# Editing a nanobody against a bacterial cyclase

The target was a cyclase from Candidatus Aerophobetes bacterium Ae_b3b.

Target sequence: MTRIEDSVDINVAPEKVSQYLWNASNLPNHLPISDIEMLEESKEVVKFRHKITAAGRTMNVVCEMRQPELNRKIAFKTVEGMRVEGTWLLEPTKKGTKLTAVIEYTPPGWIFGPILDKLKIKKEMGRMYTESLQKLKKTLEWKIARSLKE

Starting nanobody, numbered sequentially along the chain: QVQLQESGGGLVQPGGSLRLSCAASGFTFSNYYMSWVRQAPGEGREWVSGISALGGFTDYADSVKGRFTIARDNVKNTLYLLMDSLKSDDTAVYYCAKSDFYGGDLRDSDVDSWGQGTQVTVSS

Predicted structure:
């Protein structure tokens, strides 16, 4: 299990950030996933299928999201395919939200090699999630800024 | 190209009922949240109701809660608004909207695409 943790401050209220993250169709905007198919949906659980490409290979994944704490914590995990578990933590701030992503994953066996290769993969995955958080910030802040000008 | 076409508006007496429809094309309808938004003469747009991608959850503005019902048919790619107990304050152009958000303070900039609108007029 490899662990990644990173944070970003978003000048948007936690309720809006939470709604954006809960909508699975928004995930391709900040993560390298595609081909979303919704399987199950309620206020308590969202389950969907998607594709992810890593190291030139495309994998099918089924992901499940739950909200242990409404607008404060979103837990997600894969239930089929590559093993990923994670949590988005939404902390209210004076200007909006501090969004923290805590992610644990097991790289697929076909990308395992010497320990140095595993460290390179960890660095690449860490950069991907850091970039994801920055894309989320830009998108959400742009949508709110545009709304205020209307 | 995303296309949204509303229909089912008209003139109705207070206490009456209408059913609005919105035919959707140009996107995978079952993957997206949808909303109804209305605009009364001389006023800004007001969010009315929203529905999640599979219809698993819905929300309503307080002004319509208990009187309006949002629904969707993902086989026919159609969004519905069932309006009961209509009041003169419900007179407006009603728009179908595709958005990243389904509830609460939905602004124009939160909407990816709009339909042309359908007029609902409630008068005696």
């Amino acid at each position: 299990m490899t662990r990644i943790e990173d944070s970003v401050d978003i000048n948007v209220a936690p309720e809006k950030v939470s709604q954006y993250l809960w909508n699975a169709s928004n995930l391709p905007n900040h993560l390298p996933i595609s081909d979303i198919e919704m399987l199950e949906e309620s206020k308590e659980v969202v389950k969907f299928r998607h594709k992810i490409t890593a190291a030139g290979r495309t994998m099918n994944v089924v992901c499940e999201m739950r909200q242990p704490e409404l607008n404060r914590k979103i837990a997600f995990k894969t239930v089929e395919g590559m093993r990923v578990e994670g949590t988005w933590l939404l902390e209210p701030t004076k200007k909006g939200t501090k969004l923290t992503a805590v992610i644990e994953y097991t790289p697929p066996g076909w990308i395992f090699g010497p320990i140095l290769d595993k460290l390179k993969i960890k660095k690449e995955m860490g950069r991907m999630y850091t970039e994801s958080l920055q894309k989320l910030k830009k998108t959400l802040e742009w949508k709110i800024a545009r709304s205020l000008k209307e | 190209q995303v296309q949204l076409q509303e229909s089912g508006g008209g003139l109705v007496q207070p206490g009456g009922s209408l059913r609005l429809s919105c035919a959707a094309s140009g996107f995978t309808f079952s993957n997206y949240y949808m909303s109804w938004v209305r605009q009364a003469p001389g006023e800004g747009r007001e969010w009315v109701s929203g529905i999640s991608a599979l219809g698993g959850f819905t929300d309503y503005a307080d002004s319509v809660k208990g009187r309006f019902t949002i629904a969707r048919d993902n086989v026919k790619n159609t969004l519905y608004l069932l309006m009961d107990s209509l009041k003169s304050d419900d007179t407006a152009v009603y728009y179908c909207a595709k958005s990243d958000f389904y509830g609460g303070d939905l602004r124009d900039s939160d909407v990816d695409s709009w339909g042309q609108g359908t007029q609902v007029t409630v008068s005696s």

All structures and outcomes here came from computational prediction, and none was confirmed by experiment.

## Candidate 1

The CDR2 edit p.Ala53Pro was predicted to be beneficial and replaced the starting design as the baseline. Alanine's backbone had hydrogen-bonded to target Glu41, whereas proline only grazed Glu41 and Met38. Elsewhere, binder Tyr102 gained a backbone hydrogen bond to target Gln19 and settled against Trp22 and Asn23. Proline restricts the backbone, so it may have held the loop in a shape that seated the binder better.

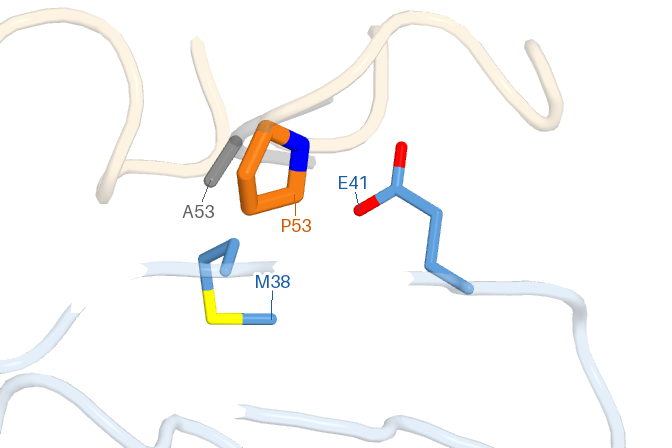
The p.Ala53Pro edit, with the old side chain in gray, the new one in orange, and target Met38 and Glu41 in blue. Only one of the repeated predictions is pictured each time, with dashes for its possible hydrogen bonds; the text follows the consensus of the predictions, so the two can differ.

## Candidate 2

In CDR3, p.Tyr102Phe was predicted to weaken binding and was dropped. Phenylalanine kept the backbone bond to target Gln19 and still lay against Trp22 and Asn23. The missing hydroxyl apparently mattered, but the contacts did not show why.

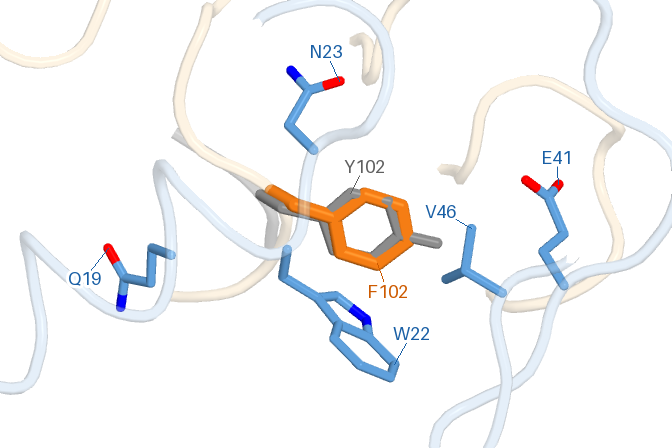
The p.Tyr102Phe edit with target Gln19, Trp22 and Asn23.

## Candidate 3

Spanning all three CDRs, p.Asn31Tyr/p.Pro53Ile/p.Tyr102Asn was far inferior by the score and was discarded. In the baseline, binder Asn31 had hydrogen-bonded to target Ser25 and Ile36, while binder Tyr102 rested against target Trp22. The candidate could not be placed reliably, leaving its contacts unknown. Added bulk at 31 or 53, or the lost ring at 102, could have contributed.

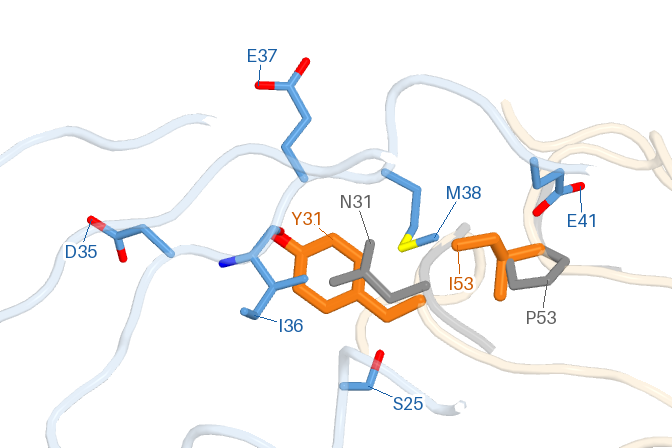
The p.Asn31Tyr/p.Pro53Ile edits laid onto the earlier pose, with target Ser25, Ile36, Met38 and Glu41.

## Candidate 4

The CDR3 edit p.Asp110Glu was predicted to be neutral, so the baseline stood. Glutamate preserved the salt bridge to target Lys16, and its longer side chain also lay against that lysine, without evident benefit.

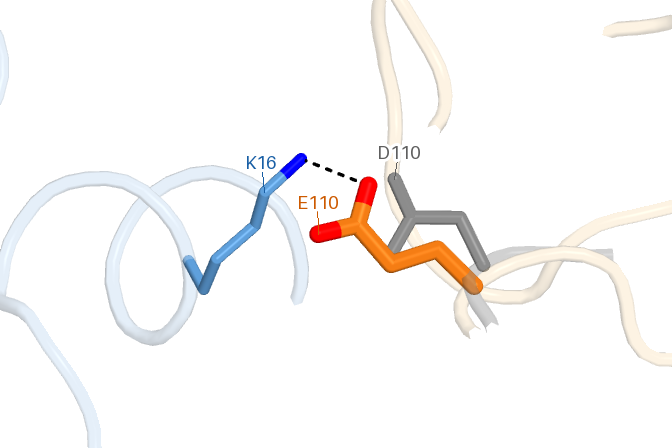
The p.Asp110Glu edit beside target Lys16.

## Candidate 5

Also in CDR3, p.Phe101Leu was predicted to be deleterious and was not kept. Phenylalanine had nestled among target Lys16, Gln19, Tyr20, Leu140 and Lys143, while leucine reached only Gln19 and Tyr20. The broad ring probably bridged two helical stretches that the smaller side chain could not span.

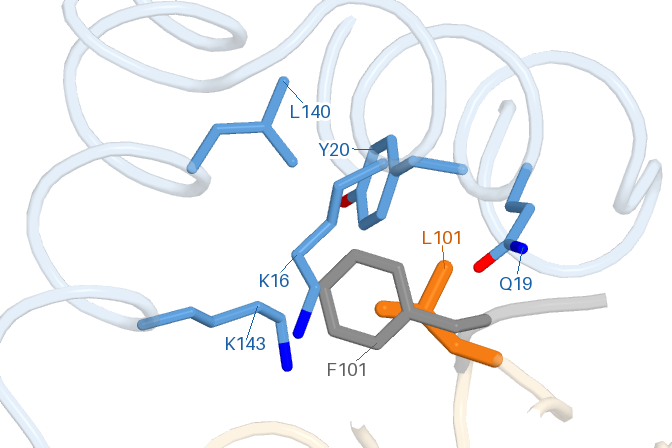
The p.Phe101Leu edit among target Lys16, Gln19, Tyr20, Leu140 and Lys143.

## Candidate 6

The combination p.Ser52His/p.Gly55Leu/p.Phe101Arg was predicted to weaken binding greatly and was rejected. Binder Ser52 and the Gly55 backbone had both hydrogen-bonded to target Glu41. Larger residues may have crowded that CDR2 turn, and arginine at 101 would have faced target lysines, but no dependable complex emerged to check either idea.

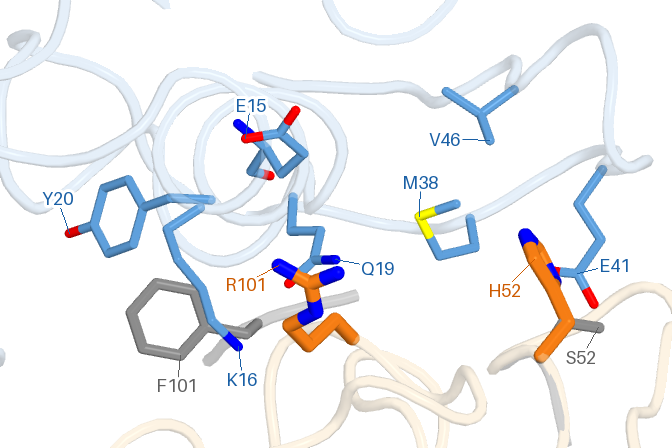
The p.Ser52His/p.Phe101Arg edits laid onto the earlier pose, with target Lys16, Tyr20 and Glu41.

## Candidate 7

With p.Tyr102Ala, the design was inferior by the score, and tyrosine stayed. The backbone bond to target Gln19 survived, but contact with Trp22 and Asn23 vanished. A methyl group presumably could not cover the surface that the ring had occupied.

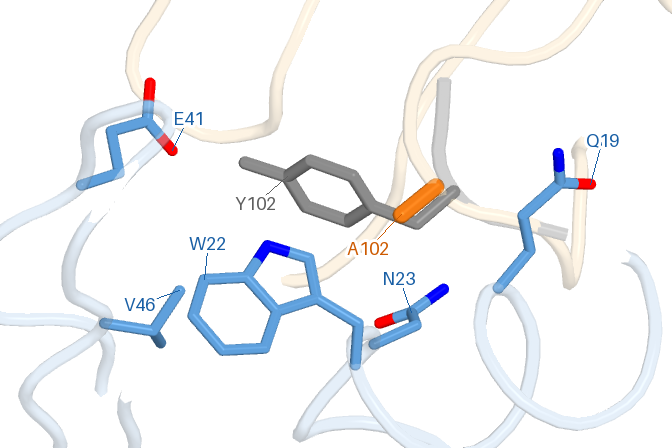
The p.Tyr102Ala edit with target Gln19, Trp22 and Asn23.

## Candidate 8

One residue along, p.Gly103Ser was predicted to be deleterious and was set aside. Glycine had only brushed target Gln19, whereas serine hydrogen-bonded to it through both backbone and side chain. However, binder Tyr102 lost its backbone bond to target Gln19 and its contact with Trp22, suggesting that the new bonds displaced more useful interactions.

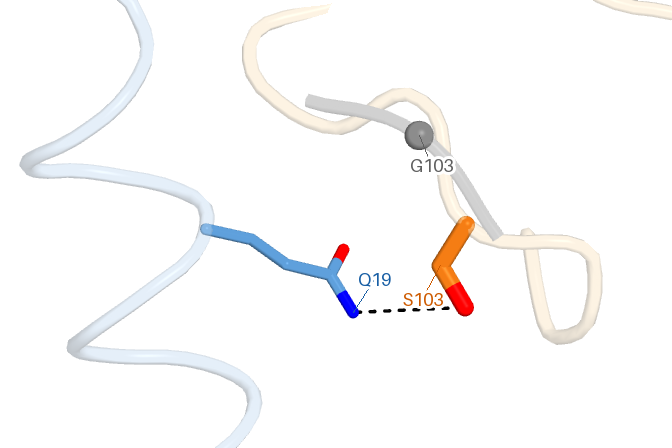
The p.Gly103Ser edit beside target Gln19.

## Candidate 9

Back in CDR2, p.Pro53His was far inferior by the score, so proline remained. Histidine engaged the target more than proline had, hydrogen-bonding to Asn23 and Glu41 and pressing against Met38. Meanwhile, binder Asn31 lost its hold on target Ile36, and binder Tyr32 left target Ser25. The larger ring may have made room for itself at CDR1's expense.

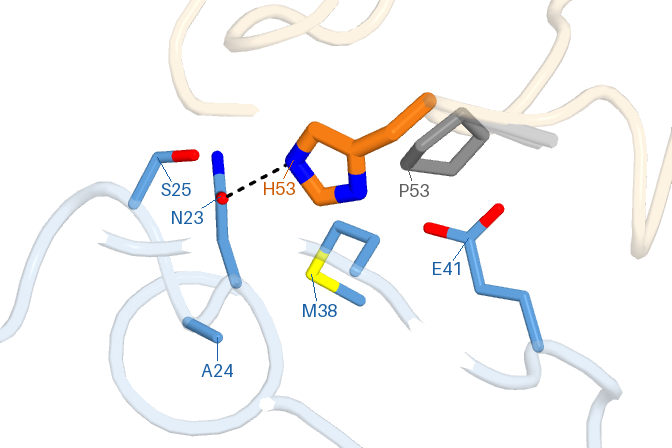
The p.Pro53His edit with target Asn23, Met38 and Glu41.

## Candidate 10

Together, p.Ser52Asn/p.Phe57Tyr/p.Tyr102Leu were predicted to be strongly deleterious and were dropped. The original serine had bonded to target Glu41, the phenylalanine had covered Ser42 and Lys43, and the tyrosine had met Trp22 and Asn23. The new arrangement was too uncertain to interpret, and no single edit could be blamed.

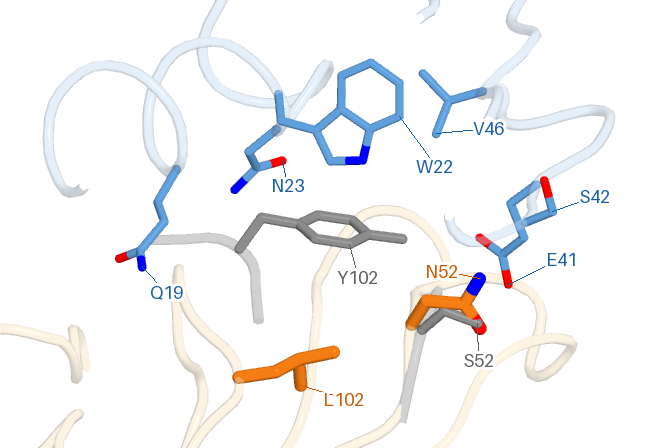
The p.Ser52Asn/p.Tyr102Leu edits laid onto the earlier pose, with target Trp22, Asn23 and Glu41.

## Candidate 11

The CDR3 edit p.Asp105Asn was predicted to strengthen binding and joined the baseline. Neither residue touched the target consistently, and the only new feature, binder Arg107 approaching the likewise positive target Lys16, did not explain the gain. Removing a negative charge may have eased repulsion or altered the loop's shape.

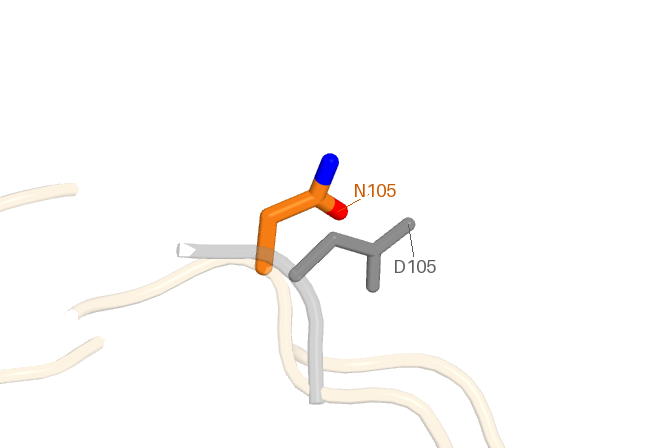
The p.Asp105Asn edit, with no target residue close enough to draw.

## Candidate 12

The set p.Tyr32Ala/p.Phe57Ile/p.Asp110Glu was superior by the score, and all three edits were carried forward. Alanine gave up tyrosine's contact with target Ser25, and binder Asn31 moved from target Ile36 to bond with Asn23 through its backbone and Ser25 through its side chain. Isoleucine kept phenylalanine's contacts with target Ser42 and Lys43. Glutamate retained the salt bridge to target Lys16 and also reached Ile144. That edit had been neutral alone, so the gain probably involved the other edits or the combination.

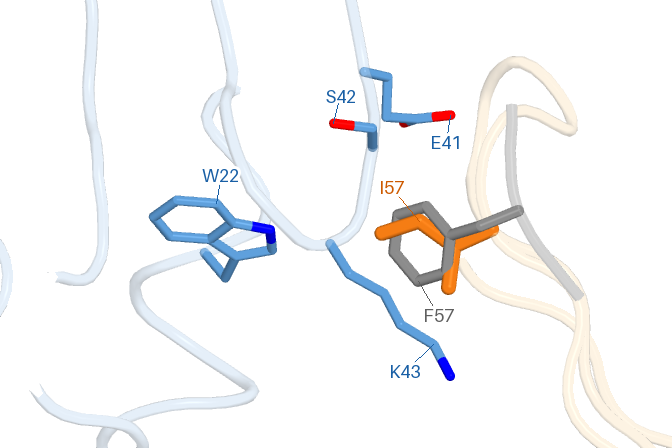
The p.Phe57Ile edit, with the old binder laid onto the new pose, near target Ser42 and Lys43.

## Candidate 13

The edits p.Pro53Ala/p.Gly56Ala/p.Arg107Glu were predicted to weaken binding sharply and were rejected. Both alanines made backbone bonds to target Glu41, as Gly56 already had. Glutamate at 107 removed the positive charge near target Lys16 and skimmed Ser147. These contacts looked harmless, but binder Asn31 lost its bonds to target Asn23 and Ser25. Undoing the earlier proline edit plausibly contributed.

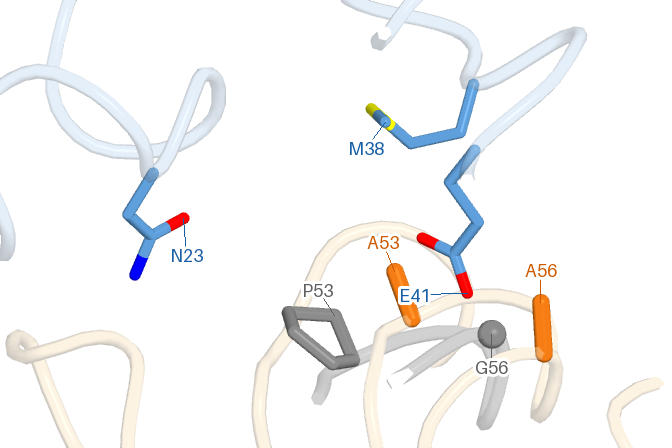
The p.Pro53Ala/p.Gly56Ala edits with target Asn23, Met38 and Glu41.

## Candidate 14

Combining p.Leu54Ile/p.Glu110Lys/p.Asp112Thr was predicted to be highly deleterious, leaving the baseline unchanged. Isoleucine preserved leucine's contacts with target Met38 and Glu41. However, position 110 lost its salt bridge to target Lys16, position 112 lost those to Lys143 and Arg146, and the binder shifted. Removing two acids from opposite a positive surface, while adding a lysine, was a likely cause.

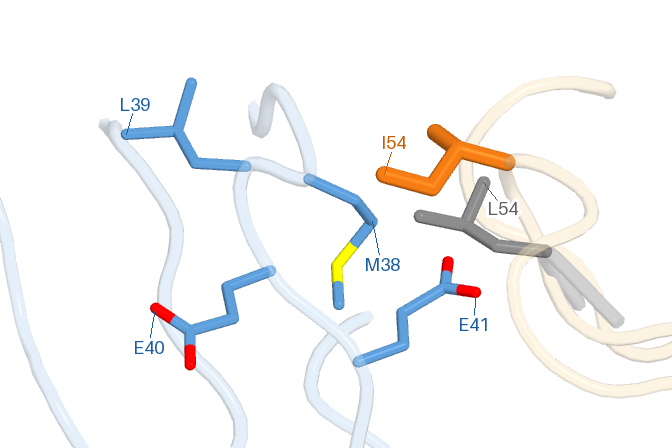
The p.Leu54Ile edit with target Met38, Leu39, Glu40 and Glu41.

## Candidate 15

In CDR3, p.Asn105Glu was inferior by the score and was not adopted. In this baseline, binder Asn105 had hydrogen-bonded to target Glu15 and, through its backbone, to Lys16. Glutamate kept only a glancing contact with Lys16. Both acids had now fared worse than asparagine here, consistent with repulsion from target Glu15.

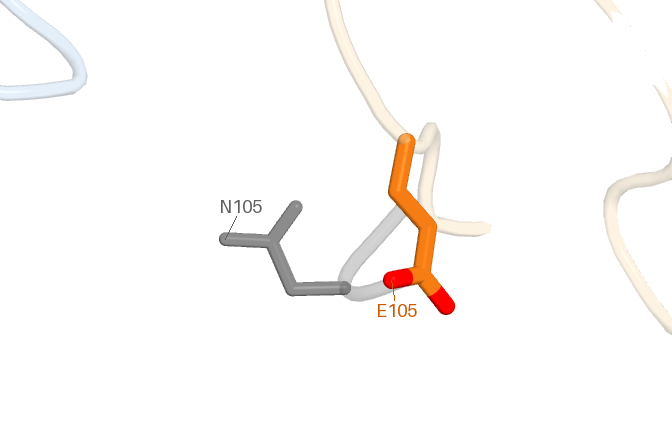
The p.Asn105Glu edit, with the old binder laid onto the new pose and no target residue close enough to draw.

## Candidate 16

The CDR2 edit p.Ile57Arg was predicted to weaken binding, so isoleucine stayed. Arginine remained against target Lys43 but lost Ser42, and binder Asn31 rearranged its hydrogen bonds. A positive side chain probably suited the lysine's surroundings less well than a hydrophobic one.

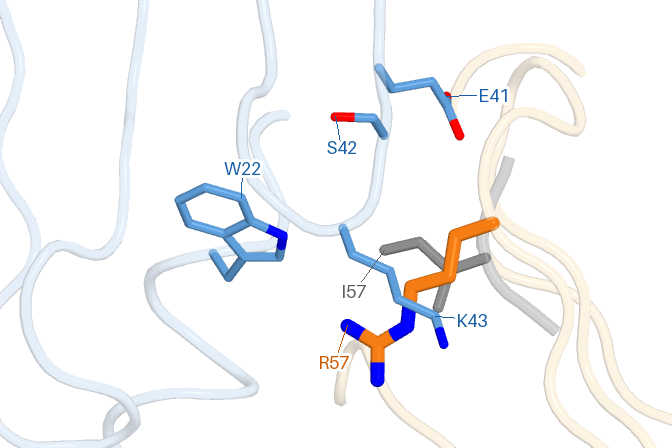
The p.Ile57Arg edit with target Trp22, Glu41, Ser42 and Lys43.

## Candidate 17

Three CDR3 edits, p.Asp100Ser/p.Asn105Arg/p.Asp112Tyr, were predicted to be deleterious and were discarded. Serine replaced aspartate's salt bridge to target Lys143 with a hydrogen bond. Arginine and tyrosine found no lasting partners, giving up the bonds to target Glu15 and Lys16 and the bridges to Lys143 and Arg146, respectively. The binder also shifted, perhaps because its charges matched the target less well.

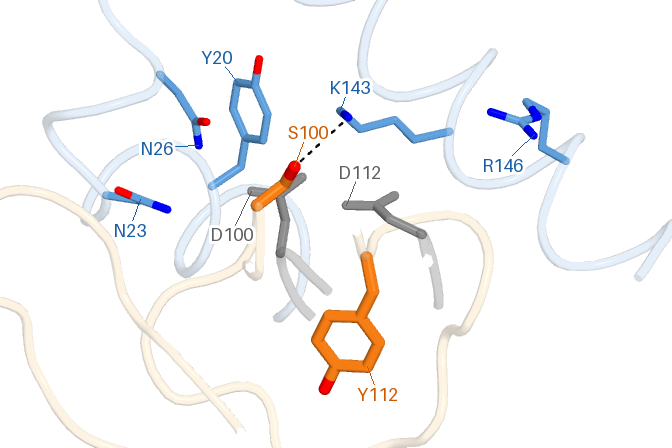
The p.Asp100Ser/p.Asp112Tyr edits with target Tyr20, Asn26, Lys143 and Arg146.

## Candidate 18

Across CDR1 and CDR2, p.Asn31Trp/p.Tyr33Arg/p.Ser52Arg was far inferior by the score and was dropped. The asparagine had bonded to target Asn23 and Ser25, the serine had bonded to Glu41, and the tyrosine had lightly touched Asn23. No trustworthy placement emerged, so crowding by the larger side chains remained only a possibility.

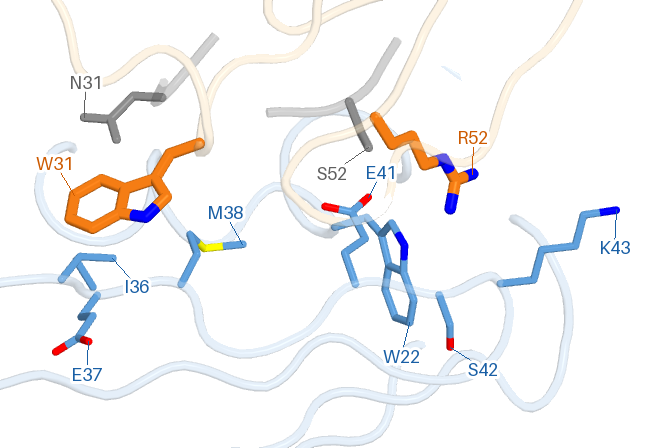
The p.Asn31Trp/p.Ser52Arg edits with target Trp22, Ile36, Met38 and Glu41.

## What this target wants from a binder

Candidate 12 was the best design, far superior to the start by the score and with a confidently predicted interface. It carried p.Tyr32Ala/p.Ala53Pro/p.Phe57Ile/p.Asp105Asn/p.Asp110Glu.

Final sequence: QVQLQESGGGLVQPGGSLRLSCAASGFTFSNAYMSWVRQAPGEGREWVSGISPLGGITDYADSVKGRFTIARDNVKNTLYLLMDSLKSDDTAVYYCAKSDFYGGNLRDSEVDSWGQGTQVTVSS

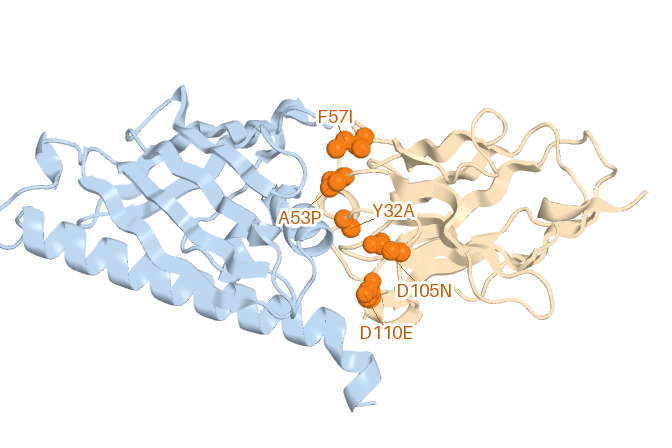
The final complex, with the target in pale blue, the binder in pale orange, and side chains that differ from the start as orange spheres.

In CDR2, the predictions favored a compact turn around target Glu41, with hydrogen bonds from binder Ser52 and the backbones of Leu54, Gly55 and Gly56. Proline suited position 53, and a hydrophobic residue at 57 suited target Ser42 and Lys43. In CDR1, the small, polar Asn31 engaged target Asn23 and Ser25.

In CDR3, they favored phenylalanine at 101 across the target helices, tyrosine at 102, glycine at 103 and neutral asparagine at 105. Acids at 100, 110 and 112 complemented target Lys16, Lys143 and Arg146.

The predictions argued against shrinking the aromatics at 101 and 102, and against histidine at 53, arginine at 57 or an acid at 105. Enlarging binder Asn31 or Ser52 and removing the salt-bridging acids also fared poorly, although these were tried only in combinations. Extra hydrogen bonds were no guarantee of improvement when existing contacts were lost along the way.